# Interface mutations in a minibinder designed against an FMN reductase-like protein

The target is an NADPH-dependent FMN reductase-like domain-containing protein from Bacteroidota, possibly represented here by a single domain.

Target sequence: MSEIYTIVSGTNRPGSNTEKVARHYQQVLKSKNITPNFISLEGWKYVDKTPEFVQLESDMLVPATKFIFICPEYNGSIPGVLKLMFDISDYKKVWWGKKALLTGVATGRGGNLRGLEHLTSILHYLRVVVHPNKLPISLVHNLMHGSGDFHDAGTVKAIEMQVEEFIQF

Starting minibinder, 84 residues: HPNLDVFSDKQKQKIDEILEKFRDRLENIDPFDEEQQDQIFLEMMRKGPDEVEFENVEQVIQYHLLIDYVVDYYIEKKKEEQGQ

The two are predicted to dock like this:
């Protein structure tokens, strides 16, 4: 069965480091001949199942077999907009039996480990199988150029190893 | 909590060497200078790929947890010494 990947950039902040990291994961998948769907929560306005949300859900969430969540830490947890996406989705059609990879993004040293555990708990309730290697990216602003490209070779290599493990998952 | 069982004995030796290289800076860490703390953390993290030679991403994650734990340990220790 072919795998369909959807990357979720889990913040609504414009120009975020989270989205820049998510774009790097997109590039890594493309280099392995996988073209993922990409959902940015930037400018996310959906609080109900509008026709626009239902269309996005049908095009990018329901068909996905594997998700990659790039998630910052907001108040010790995930962003409210990301939780809202879970709350309004058709959870049986979208989440049940799917697989997910998680990466935390933070400007602090902790790499959003707390938010990743909260997200794991949400996904487990939704019957998603979460890959055990949840990568924390600490001090993310020191690892990237202003363009959003990573300049830290160790981080680039860690992401490539993590993505390769997830492809085989 | 870092899980050191993921590392080989050779990797543990390299980790110990890294910790020793940074011992004086860690023992003299300023608990109120966040820029200094971040720099020590980054330098220790950069040593991992070059010297520990990680075999999988789990080792990268556990090394990260270890370095974060170590830096925080010395920050808290210095706060206790100065808060007295």
């Amino acid at each position: 069965m072919s795998e369909i990947y959807t990357i979720v950039s889990g913040t609504n902040r414009p120009g975020s480091n989270t989205e820049k990291v998510a774009r790097h994961y997109q590039q890594v998948l493309k280099s392995k001949n996988i073209t993922p769907n990409f959902i940015s929560l930037e400018g996310w306005k959906y609080v109900d199942k509008t026709p626009e949300f239902v269309q996005l859900e049908s095009d990018m969430l329901v068909p996905a077999t594997k998700f990659i969540f790039i998630c910052p830490e907001y108040n010790g947890s995930i962003p409210g907009v990301l939780k809202l996406m879970f709350d309004i989705s058709d959870y049986k059609k979208v989440w049940w039996g799917k697989k997910a990879l998680l990466t935390g993004v933070a400007t602090g040293r902790g790499g959003n480990l707390r938010g990743l555990e909260h997200l794991t708990s949400i996904l487990h309730y939704l019957r998603v199988v979460v890959h055990p290697n949840k990568l924390p990216i600490s001090l993310v602003h020191n690892l990237m150029h202003g363009s959003g490209d990573f300049h830290d070779a160790g981080t680039v290599k860690a992401i490539e190893m993590q993505v390769e493990e997830f492809i085989q998952f | 909590h870092p899980n050191l069982d993921v590392f080989s004995d050779k990797q543990k030796q390299k980790i110990d060497e890294i910790l020793e290289k940074f011992r004086d800076r860690l023992e003299n860490i300023d608990p109120f200078d966040e820029e200094q703390q971040d720099q020590i953390f980054l330098e220790m993290m950069r040593k991992g790929p070059d010297e520990v030679e990680f075999e999988n991403v789990e080792q990268v994650i556990q090394y990260h947890l270890l370095i974060d734990y170590v830096v925080d340990y010395y920050i808290e220790k210095k706060k206790e010494e100065q808060g007295q």

The target site includes loop residues R109, N133, L139 and D152, strand residues L135, P136 and S138, and a helical surface around A158 and Q162. The binder meets it with helices 2 and 3. All structures and effects on binding described here come from computation, not experiment. Each variant is built from and compared with the reference, the best design up to that point.

(1) L42R is predicted to make the binder far less potent than the starting design. Binder L42, on helix 2, rests against target L139 and N142, whereas the arginine variant has no reliable bound model. A long, charged side chain probably suits the surface around L139 poorly.

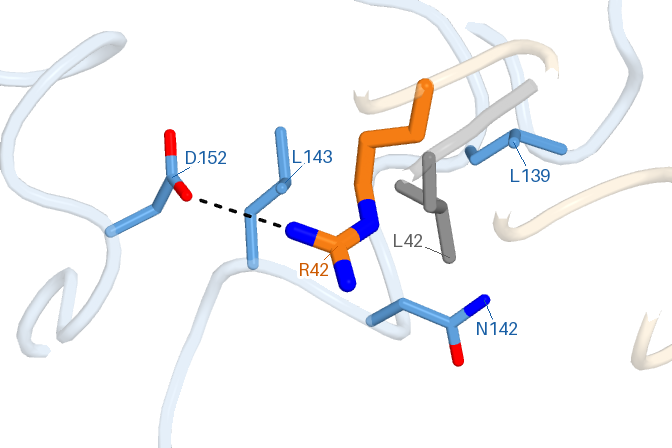
L42R near target L139, N142, L143 and D152, with the old side chain in gray, the new one in orange and target residues in blue. Throughout, dashed lines are the polar contacts of just the one model drawn; the text counts only contacts that most of the models share.

(2) Modelled binding after R46T is better than that of the reference. Binder R46, on helix 2, forms a salt bridge with target D152, while threonine only grazes D152 and L143. Binder V57 also loses its packing against target E165, and binder H64 its hydrogen bond to the target P136 backbone. These contacts do not explain the gain. R46T is carried forward.

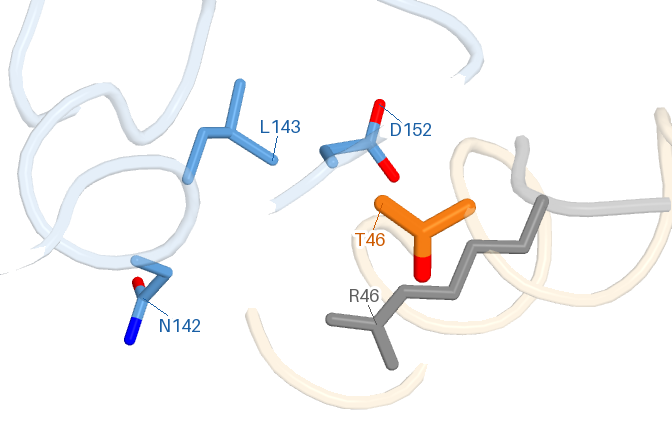
R46T with target N142, L143 and D152.

(3) Against the reference, the E51D variant ranks about equally for predicted binding. Neither acid at this helix 2 position makes lasting contact with the target, so shortening the side chain presumably matters little. The reference is unchanged.

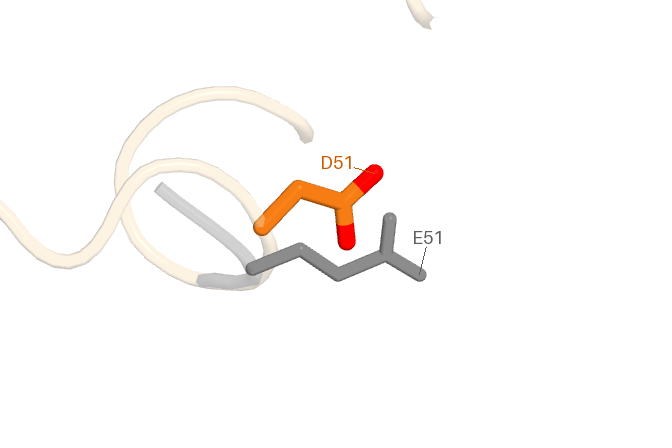
E51D, with no target residue near enough to be drawn.

(4) The binder bearing D38M is computed to underperform the reference by a wide margin. Binder D38, on helix 2, forms a salt bridge with target R109 and lies against target L139. With methionine, the binder cannot be placed with confidence, possibly because the charge pair is gone.

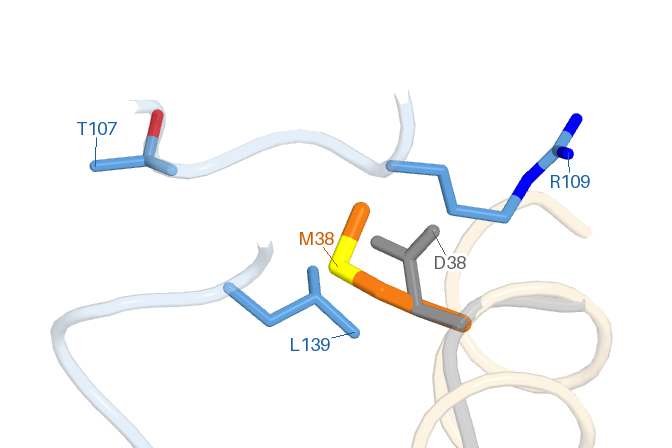
D38M overlaid on the reference pose, with target T107, R109 and L139.

(5) The modelled interface after D38R is much less stable than that of the reference. No dependable binding geometry emerges. Arginine removes the binder's salt bridge and would set a positive charge beside target R109, so repulsion may add to the loss. D38 stays.

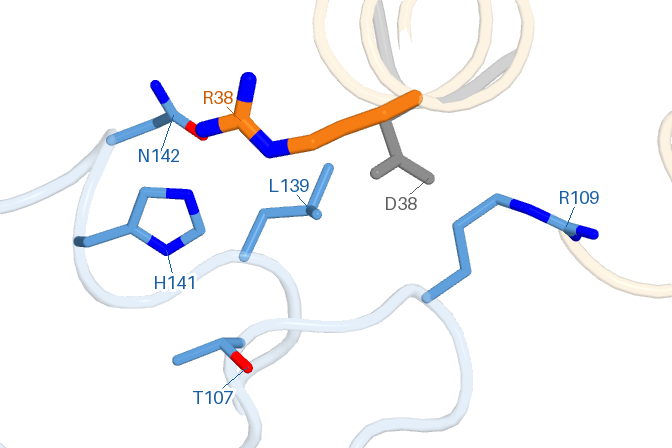
D38R overlaid on the reference pose, with target T107, R109, L139, H141 and N142.

(6) E51D and N56R together are predicted to make the binder more potent than the reference. Binder position 51 still has no lasting target contact. In a binder loop, N56 brushes target M161 and E165, whereas R56 brushes only M161, and neighbouring V57 gains packing against target A158. E51D alone is neutral on the same reference, so N56R probably supplies the gain, by itself or in concert with D51. No new salt bridge appears, which suggests an indirect effect. Both mutations are carried forward.

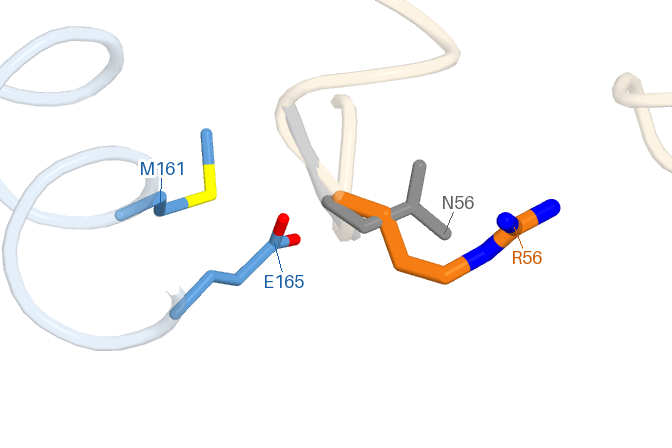
N56R with target M161 and E165.

(7) Predicted binding after F41Q and L42Y is far worse than that of the reference. On helix 2, binder F41 sits against target R109, S138 and L139, and binder L42 against target L139 and N142. The double variant yields no trustworthy complex. Glutamine gives up an aromatic surface and tyrosine may crowd the site, but their effects cannot be separated. Neither is kept.

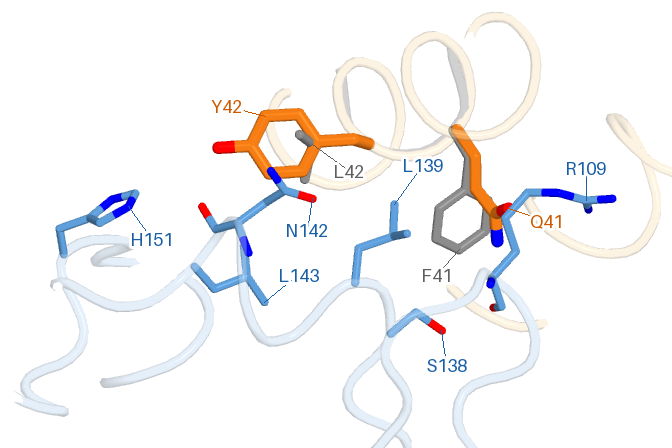
F41Q and L42Y overlaid on the reference pose, with target R109, S138, L139, N142, L143 and H151.

(8) Compared with the reference, the D68N variant ranks higher for computed binding. Binder D68, on helix 3, forms a salt bridge with target R109. Asparagine instead packs against R109 and hydrogen-bonds to both its side chain and its backbone, while binder H64 loses packing with target S138. An amide can donate as well as accept hydrogen bonds, which may fit this loop better than a carboxylate does. D68N joins the reference.

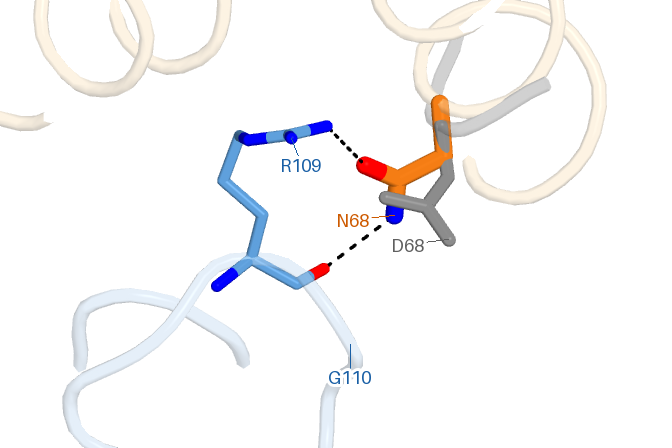
D68N with target R109 and G110.

(9) The binder bearing P49A and I61T is expected to perform much like the reference. Binder position 49 only skims target G154 with either side chain. On helix 3, I61 lies along target N133 through P136, while threonine keeps the P136 contact and hydrogen-bonds to the K134 backbone. Binder V57 exchanges its contact with target A158 for packing and a backbone hydrogen bond with E165, and binder H64 reaches target G110. Gains and losses may cancel, and the pair is not adopted.

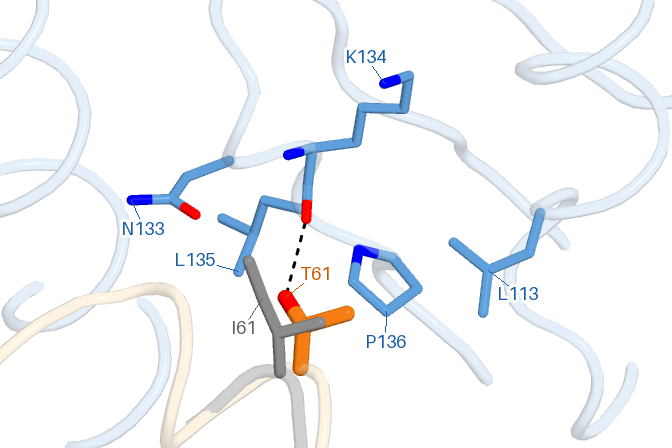
I61T with target L113, N133, K134, L135 and P136.

(10) With P49A alone, the modelled interface is more stable than that of the reference. Alanine, like proline, hardly touches target G154, so the contacts offer no explanation. Proline lacks a backbone amide hydrogen, and replacing it may let binder helix 2 form more regularly. The result also suggests that I61T offsets this benefit in variant 9. P49A is carried forward.

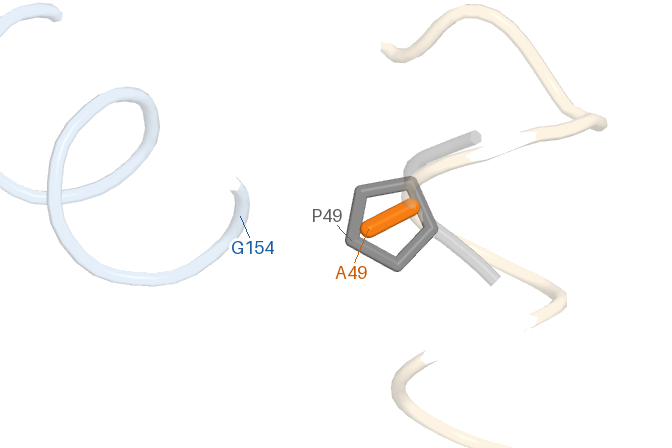
P49A with target G154.

(11) N68D is predicted to leave the binder less potent than the reference. The salt bridge to target R109 returns in place of the asparagine's hydrogen bonds and packing. Binder H64 regains packing with target S138 but loses its hydrogen bond to the R109 backbone, and binder V57 loses contact with target M161. As in variant 8, the amide appears to suit this loop better, and N68 stays.

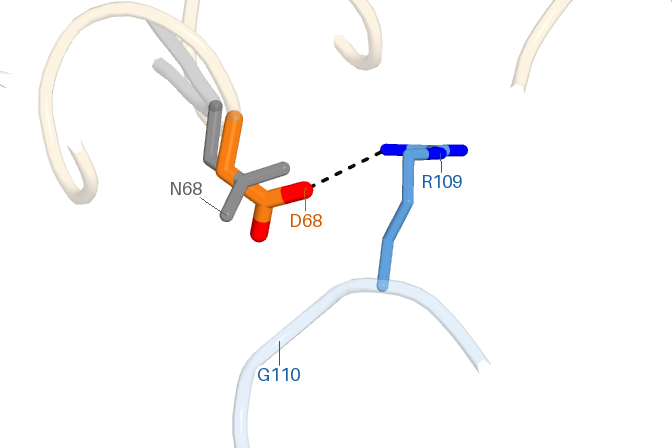
N68D with target R109 and G110.

(12) Computed binding after V57E is far worse than that of the reference. Binder V57, on helix 3, nestles among target N133, A158, M161 and Q162, while the glutamate variant has no convincing bound arrangement. Partly burying an acid there, close to target E165, is probably costly. V57 is retained.

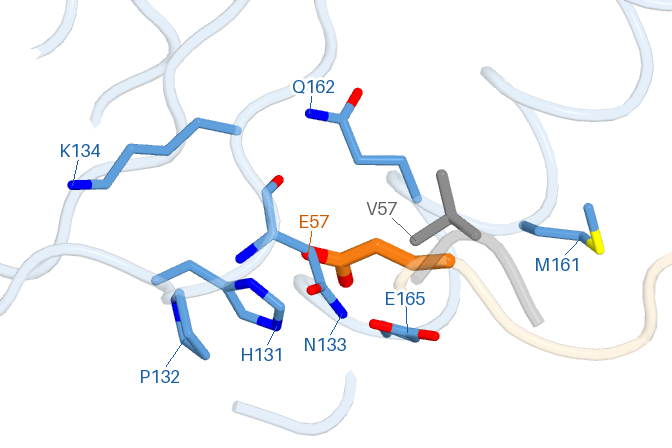
V57E overlaid on the reference pose, with target residues including N133, M161, Q162 and E165.

(13) The K21E variant ranks about level with the reference for predicted binding. This helix 1 position has no persistent target contact with either charge. Binder I61 loses its packing against target K134, at no evident cost. The mutation is not kept.

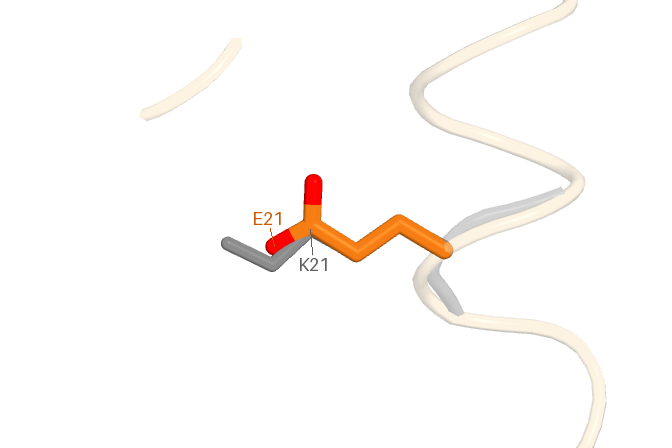
K21E, with no target residue near enough to be drawn.

(14) The binder bearing D38A falls far short of the reference in predicted binding. Alanine still touches target L139 but cannot form the salt bridge with R109. Binder V57 also loses target A158 and M161, and binder I61 loses target K134. Together with the methionine and arginine variants, this points to the negative charge as the main contribution of D38, which is retained.

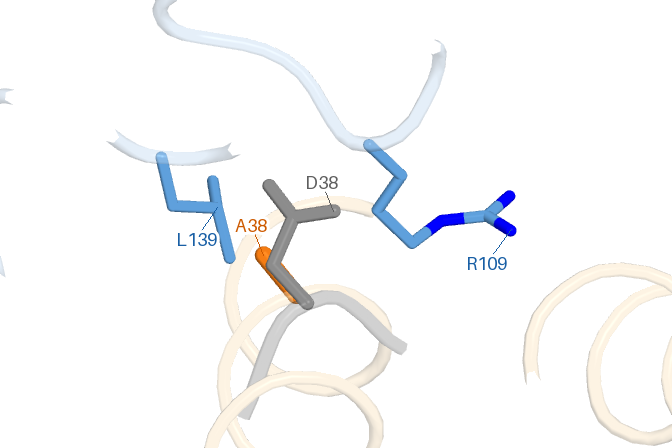
D38A with target R109 and L139.

(15) The modelled interface after H64W is about as stable as before. Both side chains at this helix 3 position contact target P136 and hydrogen-bond to S138. Tryptophan gives up the hydrogen bond to the target R109 backbone but adds packing against G110 and L113. Binder V71 gains packing with R109 as binder N68 loses it, and binder I61 loses target K134 and P136. The larger ring seems to trade contacts without net benefit, and H64 stays.

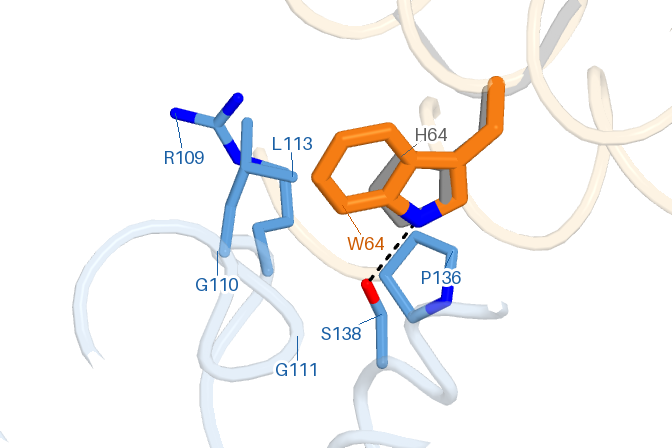
H64W with target R109, G110, G111, L113, P136 and S138.

(16) A49L is predicted to leave the binder about as potent as the reference. Leucine packs against target G154, which alanine only skims, but binder V57 loses target A158 and binder H64 loses its hydrogen bond to the target R109 backbone. Both residues favor helices, consistent with proline removal mattering more than side-chain size here. A49 is retained.

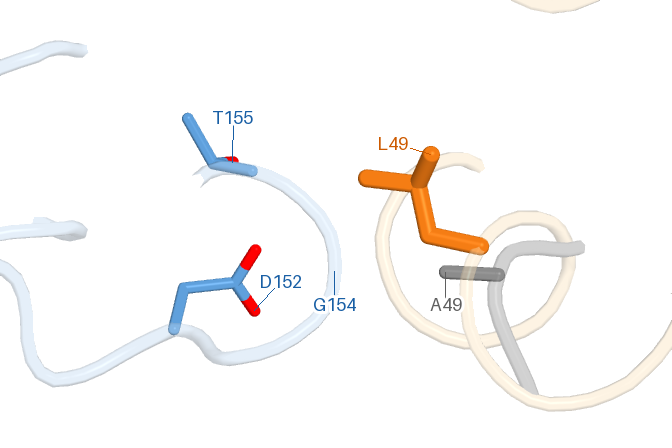
A49L with target D152, G154 and T155.

The best design overall is variant 10, which carries R46T, P49A, E51D, N56R and D68N. It ranks far above the starting design for predicted binding, and its interface is modelled with confidence.

Final sequence: HPNLDVFSDKQKQKIDEILEKFRDRLENIDPFDEEQQDQIFLEMMTKGADDVEFERVEQVIQYHLLINYVVDYYIEKKKEEQGQ

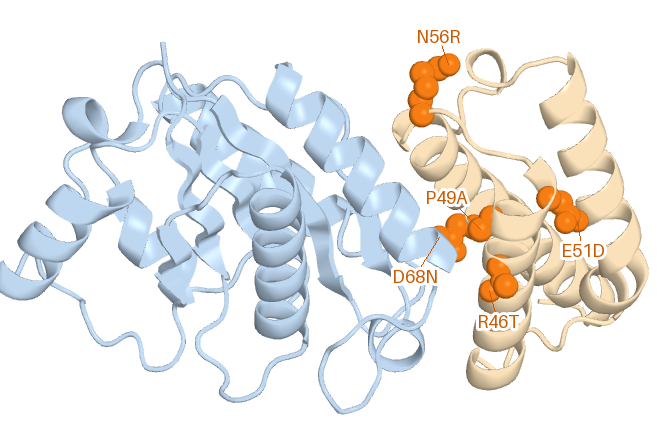
The final complex, with the target in pale blue, the binder in pale orange and side chains that differ from the start as orange spheres.

The predictions favor a binder that surrounds target R109 with complementary groups: an acid at binder position 38 and an amide rather than an acid at 68. Binder D72 also forms a salt bridge to R109, although it is not varied. At binder position 64, histidine and tryptophan serve about equally, each packing against target P136 and hydrogen-bonding to S138.

Nonpolar side chains carry the rest of the modelled interface. Binder F41 and L42 cover target L139, binder V57 fits beside target A158 and M161, and binder I61 follows target N133 through P136. Binder V60 and L65, also not varied, contact target A158 and L113, respectively. At the binder's periphery, the predictions favor threonine over arginine at 46, alanine or leucine over proline at 49, and probably arginine at 56. They argue most strongly against removing the acid at 38, introducing arginine at 42 or glutamate at 57, and combining F41Q with L42Y.